# A helical minibinder against a Brachybacterium PTS subunit IIA

A loop histidine sits among tyrosines and leucines in this site on PTS sugar transporter subunit IIA from Brachybacterium, offering a ring that can both pack and hydrogen bond. A 67-residue minibinder covers it and the neighbouring helical surface with two helices. All structures and binding effects described here are computed predictions, and none is an experimental measurement.

Target sequence: MSTSLTQLITDEHVILGARPQSWKDAIRLAAAPLVASASVTDHYIDRMIEVVQAYGPYIVLAPGVALAHAQPDGSVTRTAMSAMTVPEGVSFGHDENDPVRLVLCLAAADSTSHLEALKAFVQIMRDPDAVDRLVLATSPQGFRTLLEPSPL

Starting binder sequence: DSEEEESIKRIMELIFRLYFIFLRIFIRAARKASSEDSEEIFEKFEEFLEAFFEAYEELEEKLRELR

Here is the predicted structure of the unmutated complex.
Amino acid sequence: MSTSLTQLITDEHVILGARPQSWKDAIRLAAAPLVASASVTDHYIDRMIEVVQAYGPYIVLAPGVALAHAQPDGSVTRTAMSAMTVPEGVSFGHDENDPVRLVLCLAAADSTSHLEALKAFVQIMRDPDAVDRLVLATSPQGFRTLLEPSPL
Amino acid sequence: DSEEEESIKRIMELIFRLYFIFLRIFIRAARKASSEDSEEIFEKFEEFLEAFFEAYEELEEKLRELR
Repeated sequence: MSTSLTQLITDEHVILGARPQSWKDAIRLAAAPLVASASVTDHYIDRMIEVVQAYGPYIVLAPGVALAHAQPDGSVTRTAMSAMTVPEGVSFGHDENDPVRLVLCLAAADSTSHLEALKAFVQIMRDPDAVDRLVLATSPQGFRTLLEPSPL
Repeated sequence: DSEEEESIKRIMELIFRLYFIFLRIFIRAARKASSEDSEEIFEKFEEFLEAFFEAYEELEEKLRELR
């Protein structure tokens, strides 16, 4: 089954125009809707921060975009994603891809949904202009519309 | 058991680090690809992810057996 990011990112999981104070703050702010919707626990946020502390900014996967997620461990209640735009940017310490203007958090309940979410993410991010367009969104609905495949 | 548990955890950490490296590589490849080559890249991406999750789940199962 083909999964679109629009199916994973609900209106309540979109944060526009954030101004995080640090990369840790960015992950905490971006993940907060997932805790609020009971998709994850607060522990999952800590685990995502630990990934960056352990491996460095490897979660900054392309210019301007980070995909925060932790090792699959079965603690996620349901597969979901959140998205946060940071128009002024935030540094994660990545030589090539900083500053980050789009922070996504992925919580995958199982490996199948994890794989499908990653495929959908790469489909969006293969367009080098995707971050610029997403950062300009002025509503959660507008943001999510930009994640849909182009009809033409 | 304790030594084996630590070895398994270290292996799981290693493959997770490689996982992030490959994610970056696949995005770069997808950005450079033509539409026809893009399908092949996504097929290889899926093959990689299936192998990664299979290995990770097997190691998780071994950890559960040691507890």

Each round edits the baseline, meaning the best design so far, and is compared with it.

## The pocket around target His69

Round 1 makes the binder edit Phe20Tyr, and predicted binding is weaker. Phe20, on the first helix, rests against target Val51, Tyr58, Ile59 and His69. Tyrosine adds hydrogen bonds to the backbone and side chain of His69 but loses Val51, while binder Leu23 comes away from target Leu118. The new bonds may not repay the lost packing and the cost of burying a hydroxyl. The edit is dropped.

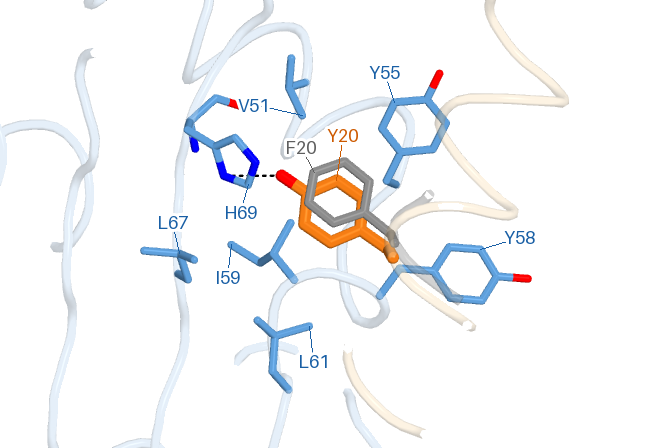
Phe20Tyr, with the old side chain in gray, the new one in orange and target residues including Val51, Tyr58 and His69 in blue. Each close-up shows one of several predicted models, with close polar atoms joined by dashes; the text counts only contacts that most of the models share.

Round 2 combines Phe20Tyr with Glu50Asn, which also weakens predicted binding. Tyr20 bonds to target His69 as before and this time retains Val51, so losing that valine cannot explain both results. Binder Leu23 again loses target Leu118, and binder Ser38 loses its hydrogen bond to target Arg126. Position 50 only grazes target Leu115 with either side chain. The starting design remains the baseline.

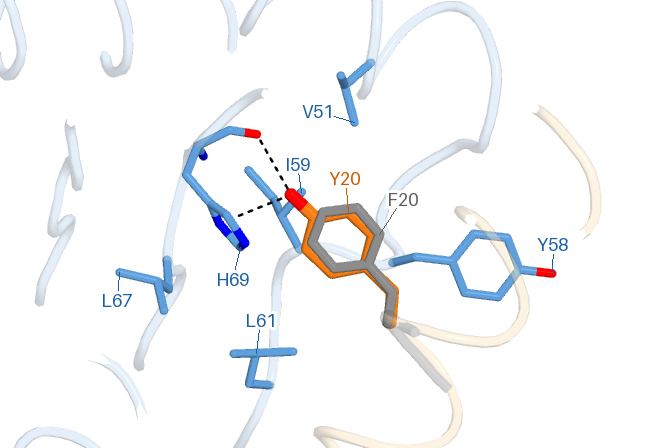
Phe20Tyr among target Val51, Tyr58, Ile59 and His69.

## The target helix from Ser111 to Leu118

In round 3, Phe53Asn gives weaker predicted binding. On the binder's second helix, Phe53 covers target Ser111, His114 and Leu115. Asparagine keeps Ser111 and hydrogen bonds to His114, but no longer reaches Leu115, and binder Leu23 loses target Leu118. In this setting, a small amide seems a poor exchange for the broad ring. The edit is not kept.

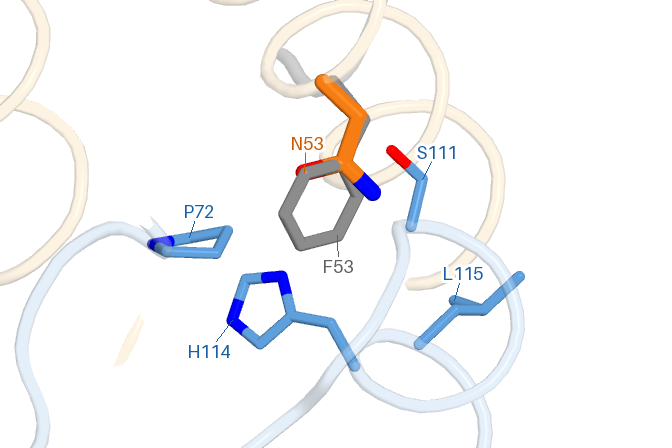
Phe53Asn beside target Pro72, Ser111, His114 and Leu115.

Round 4 pairs Leu23Ala with Phe53Asn, and predicted binding is stronger. Binder Leu23 lies against target Leu61 and Leu118, whereas alanine hardly reaches them. Asn53 now hydrogen bonds to target Ser111 and Thr112, whose hydroxyls suit an amide, and packs against Leu115. Binder Phe16 moves from target Val51 and Tyr55 to His69, Pro72 and His114, and binder Tyr19 loses its bond to His69.

Comparison with round 3 shows that Ala23 helps when Asn53 is present, perhaps because less bulk lets the helices settle differently. Alanine is not tested alone, so what Asn53 contributes here is uncertain. Both edits enter the baseline.

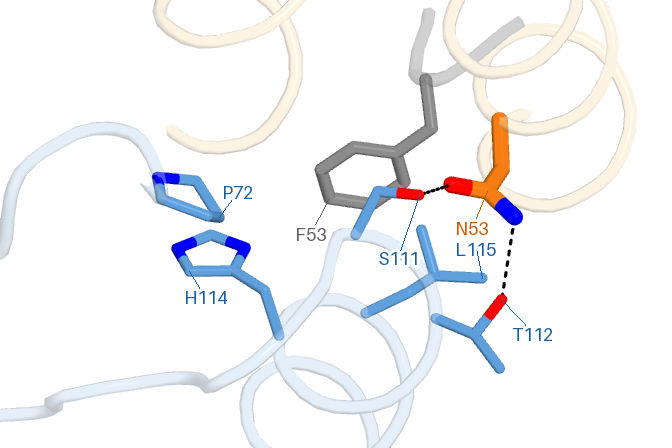
Phe53Asn with target Ser111, Thr112, His114 and Leu115.

## The edges at target Tyr55 and Arg126

Round 5 tries Arg17Ile, with essentially no change in predicted binding. Binder Arg17 lies along target Tyr55 and Tyr58 and hydrogen bonds to Tyr55. Isoleucine preserves the packing, while binder Glu13 takes up a bond to Tyr55, which may compensate. The baseline keeps Arg17.

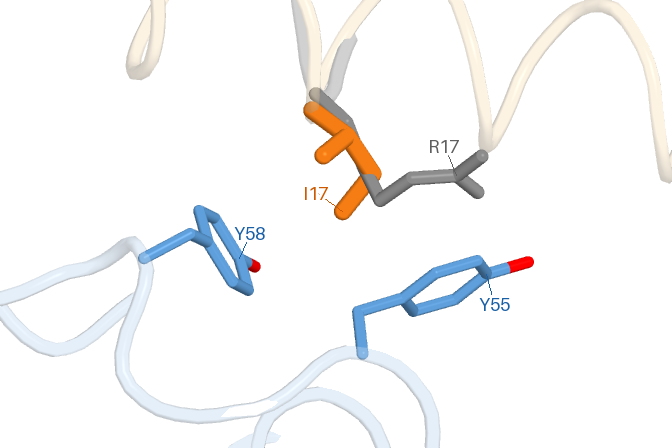
Arg17Ile next to target Tyr55 and Tyr58.

With Glu39Gln in round 6, predicted binding stays about the same. The salt bridge from binder Glu39 to target Arg126 becomes a hydrogen bond, suggesting that a neutral polar partner serves about as well as a charged one. Glu39 stays.

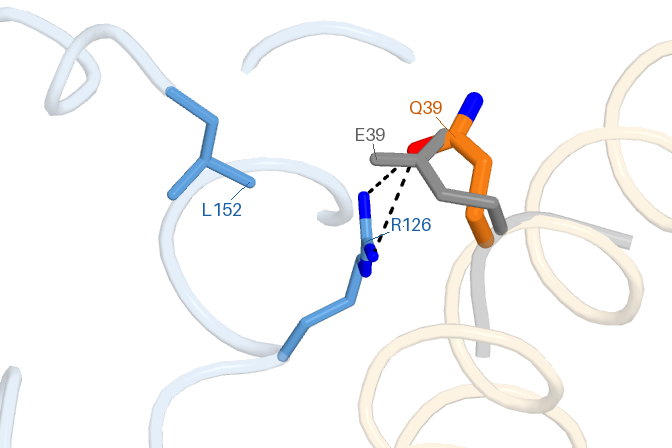
Glu39Gln near target Arg126 and Leu152.

## Along the target helix and across to Leu61

Round 7 introduces Phe45Leu and Asn53Tyr, and the pair is predicted to bind more weakly. Binder Phe45 spans target Leu118 and Val122, but leucine reaches only Val122. Tyr53 packs against target Ser111, Thr112 and Leu115, retaining a hydrogen bond to Thr112 but not Ser111. Binder Phe20 also loses target His114, and binder Ile27 loses Val122. Thinner hydrophobic cover or the extra bulk at 53 could be responsible, and neither edit is kept.

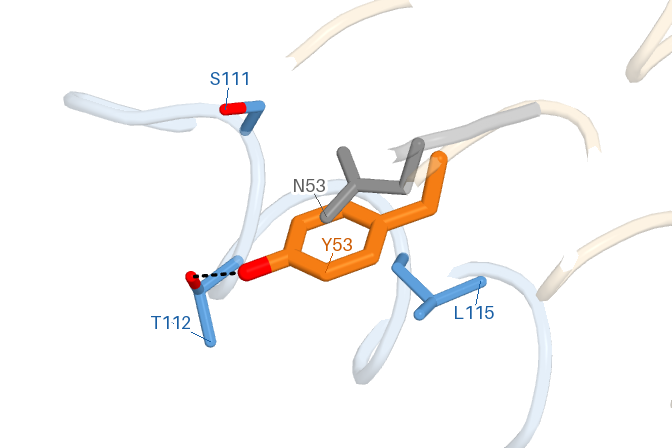
Asn53Tyr against target Ser111, Thr112 and Leu115.

Round 8 makes Arg24Glu and Glu57Ala, and predicted binding is far weaker. Binder Glu24 keeps the arginine's contact with target Leu61 and adds Tyr58. Ala57, however, gives up the glutamate's hydrogen bonds to target Ser111 and Thr112, and binder Phe16 slips from Pro72 and His114 back toward Val51 and Tyr55. Losing a polar anchor is a plausible cause, as is placing a negative charge near target Glu96, but the paired edits cannot separate these. Both are discarded.

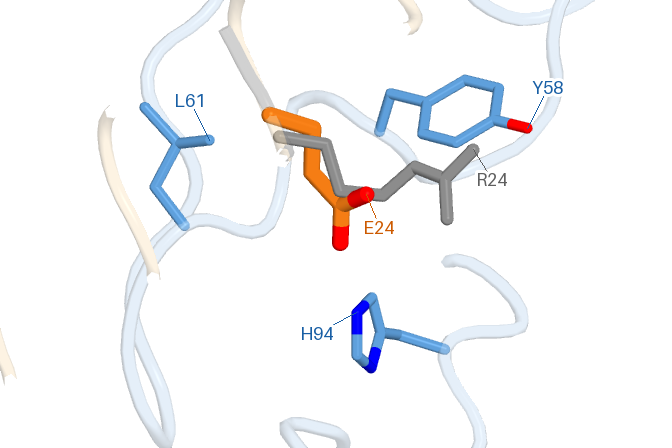
Arg24Glu with target Tyr58, Leu61 and His94, the old binder overlaid on the new pose.

## Target Arg126 and the histidine pocket

Round 9 shortens an acid with Glu39Asp, leaving predicted binding about level. Aspartate still forms the salt bridge to target Arg126, whose long, flexible side chain can probably accommodate either reach. The baseline is unchanged.

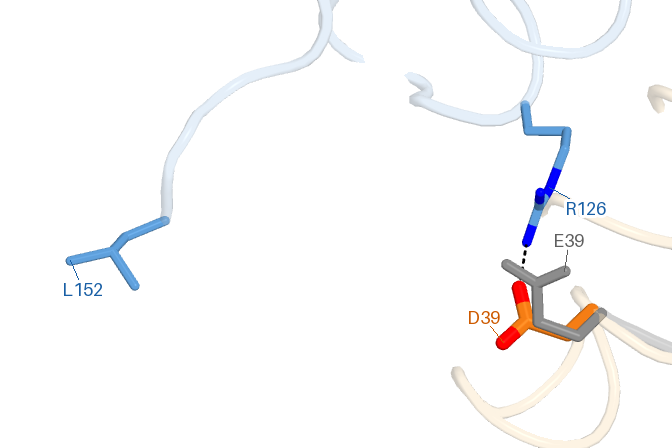
Glu39Asp near target Arg126 and Leu152.

Phe16Val, in round 10, makes little difference to predicted binding. Binder Phe16 touches target His69, Ala70, Gln71, Pro72 and His114, while valine only skims this surface. Binder Phe20 gains target Ile59, but the contacts do not really explain why so much packing is dispensable. Phe16 is retained.

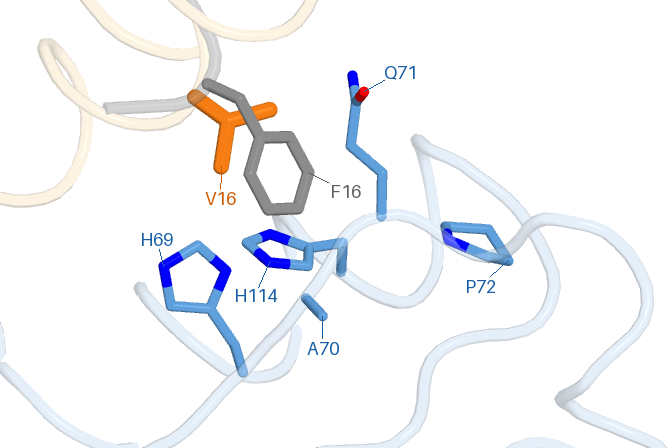
Phe16Val beside target His69, Gln71, Pro72 and His114.

Round 11 applies Phe20Tyr to the current baseline, and predicted binding becomes stronger. Since round 4, binder Phe20 sits among target Tyr58, Leu61, Leu67, His69, His114 and Leu118. Tyrosine keeps all of this packing and adds a hydrogen bond to His114, although a few contacts elsewhere lapse, including that of binder Phe16 with target Ala70.

In rounds 1 and 2 the same side chain bonds to His69 and comes with weaker predicted binding. The likely difference is that the reseated ring can now satisfy its hydroxyl without giving up its hydrophobic surroundings. Tyr20 joins Ala23 and Asn53 in the baseline.

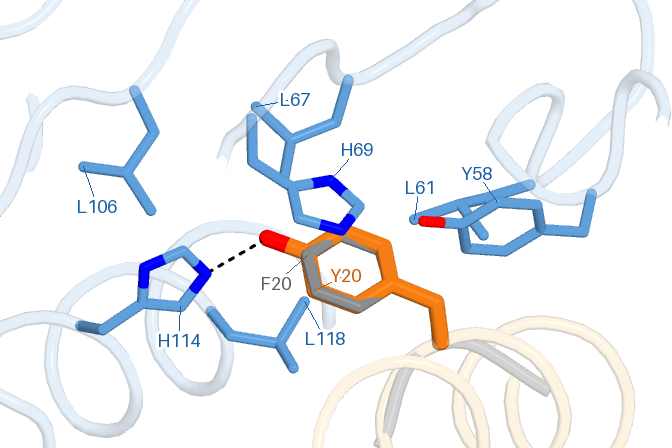
Phe20Tyr among target Tyr58, Leu61, Leu67, His69, His114 and Leu118.

## The rim of the interface

Round 12 brings Lys9Arg and Arg17Val, and predicted binding holds steady. Binder position 9 goes from no lasting contact to a faint one with target Gln71. Val17 keeps the packing against target Tyr55 and Tyr58, and binder Glu13 takes over the hydrogen bond to Tyr55, as in round 5. Nonpolar surface at 17 appears sufficient. Neither edit is adopted.

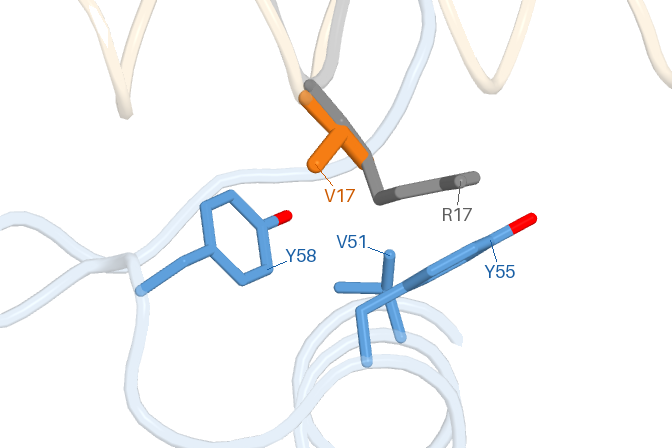
Arg17Val with target Val51, Tyr55 and Tyr58.

Glu13His and Ala30Met together leave predicted binding much the same in round 13. Both original binder residues scarcely meet the target. His13 now hydrogen bonds to target Gln71, and Met30 lies against Val122 and Arg126. Meanwhile, binder Arg17 loses its bond to target Tyr55 and binder Phe42 loses Arg126, so gains and losses may cancel. The baseline stands.

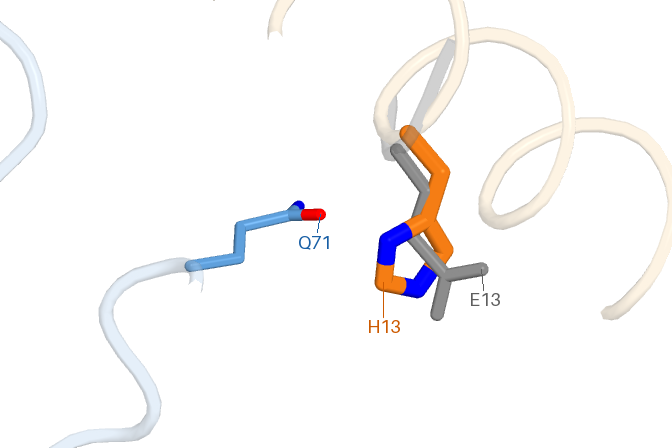
Glu13His beside target Gln71.

Round 14 tests Arg24Met with Glu39Arg, without an appreciable shift in predicted binding. Methionine rests on target Leu61 as the arginine does, suggesting that a long carbon chain is enough there. Binder Arg39 forfeits the salt bridge to target Arg126, which, together with round 6, suggests that this bridge contributes little. Neither edit is carried forward.

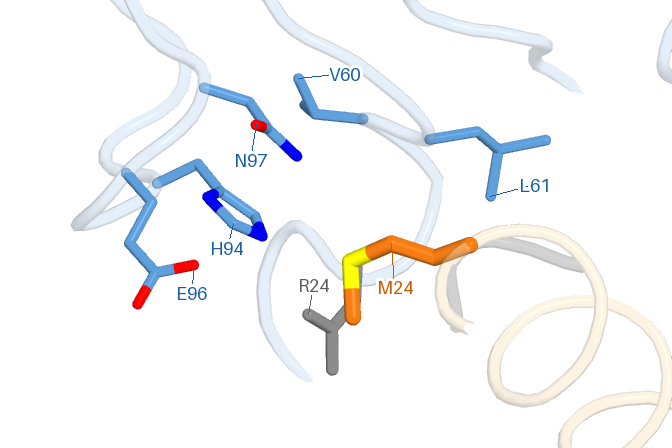
Arg24Met near target Val60, Leu61, His94 and Glu96.

In round 15, Ser35Gly is neutral for predicted binding. Binder position 35 is at the limit of contact with target Arg126 both before and after, so there is probably little interaction to lose. Ser35 stays.

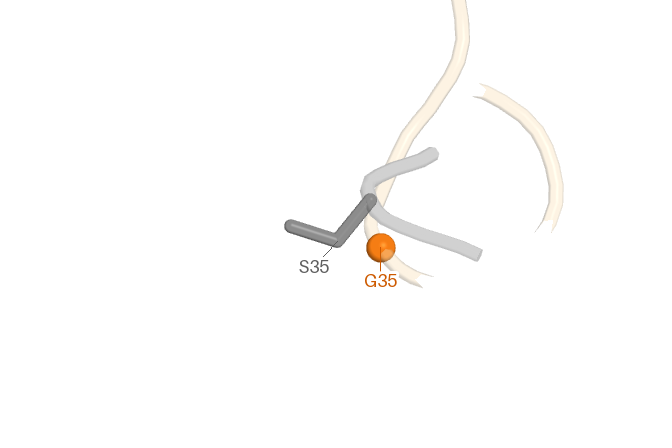
Ser35Gly, with no target residue close enough to be drawn.

Round 16 combines Glu13His and Glu50Asn, and predicted binding is comparable to the baseline. Both positions go from marginal contact to hydrogen bonding, His13 with target Tyr55 and Asn50 with target Lys119. Binder Arg17 loses its own bond to Tyr55, so the histidine may simply replace one partner with another. Both edits are set aside.

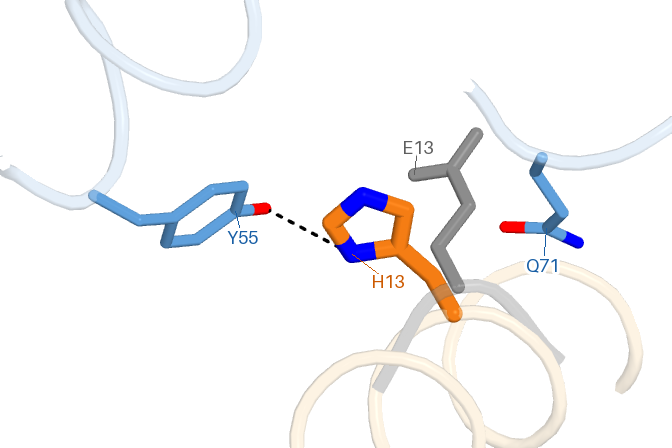
Glu13His with target Tyr55 and Gln71.

## The helical face from target His114 to Arg126

Round 17 makes Tyr19Trp and Phe42Glu, and predicted binding weakens. Trp19 keeps the tyrosine's contact with target Leu115 and adds Ser111 and His114. Binder Phe42 lies across target Lys119, Val122, Gln123 and Arg126, whereas glutamate packs only against Gln123 and forms a salt bridge to Arg126 as binder Glu39 loses its own. Trading broad packing for a relocated bridge is a likely cost, though the bulky tryptophan may contribute. Neither edit is kept.

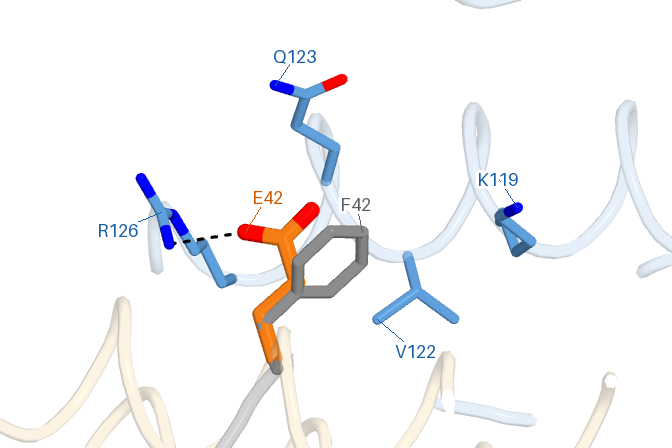
Phe42Glu facing target Lys119, Val122, Gln123 and Arg126.

Round 18 takes Glu50Asn alone, and predicted binding is effectively unchanged. Binder Glu50 only brushes target Lys119, while asparagine hydrogen bonds to it. A bond at the rim competes with water, which may be why it adds so little. Glu50 remains.

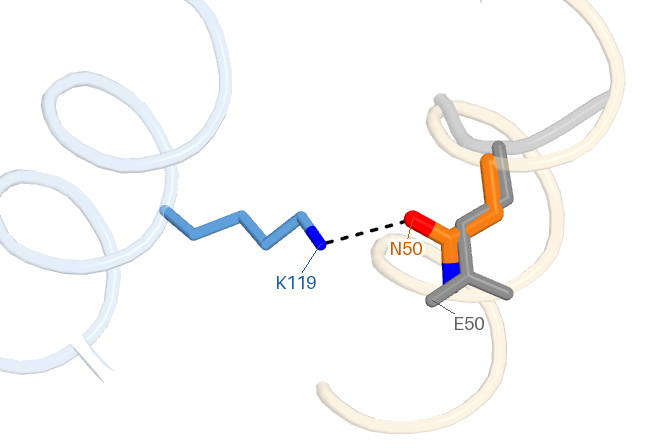
Glu50Asn beside target Lys119.

In round 19, Leu14Glu and Tyr19Gln yield about the same predicted binding as the baseline. Binder position 14 has no lasting target contact in either form. Gln19 gives up the tyrosine's packing against target Leu115, and binder Leu49 replaces Phe45 against target Leu118. Neighbouring side chains seem able to absorb the loss of this ring. The baseline does not change.

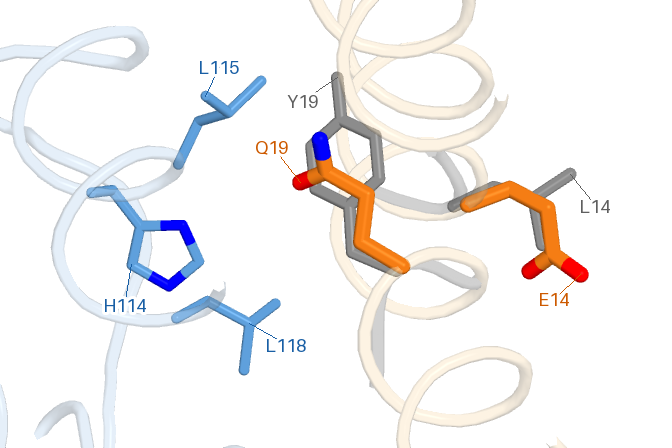
Tyr19Gln and Leu14Glu, with target His114, Leu115 and Leu118.

## The whole interface

The best design is the baseline from round 11, carrying Phe20Tyr, Leu23Ala and Phe53Asn. Its predicted binding is far stronger than that of the starting design, and its interface is modelled with confidence.

Final binder sequence: DSEEEESIKRIMELIFRLYYIFARIFIRAARKASSEDSEEIFEKFEEFLEAFNEAYEELEEKLRELR

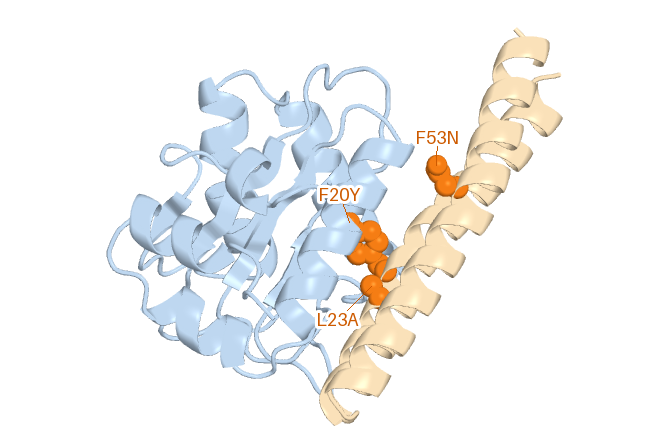
The final complex, with the target in pale blue, the binder in pale orange and the side chains that differ from the start as orange spheres.

At the centre, the predictions favor a tyrosine at binder position 20 that fills the pocket around target Tyr58, Leu61, His69 and Leu118 and bonds to His114. That preference appears only alongside a small alanine at 23 and an asparagine at 53. Tyr20 and Asn53 each weaken predicted binding when placed alone in the starting design, so the three are best treated as a set.

Around this centre, the favored design covers target Leu61, Leu115, Leu118 and Val122 with hydrophobic side chains, notably binder Ile27, Phe42, Phe45 and Leu49. At one end, polar Asn53 and Glu57 meet the Ser111 and Thr112 patch of the target. At the other, binder Arg31 and Ser38 bond to target Met125 and Arg126, although no round tests them. Position 17 accepts arginine or a branched hydrophobic residue, and position 24 accepts arginine or methionine.

The predictions argue most strongly against an acid at 24 combined with removal of Glu57. They also disfavor Leu45 with Tyr53, and Trp19 with Glu42, without singling out either member of a pair. The rings at 16 and 19 and the charge at 39 appear replaceable, and extra hydrogen bonds at the rim bring no clear gain. What the predictions favor is a well-seated central ring with a partner for its hydroxyl, flanked by hydrophobic cover and polar partners for target Ser111 and Thr112.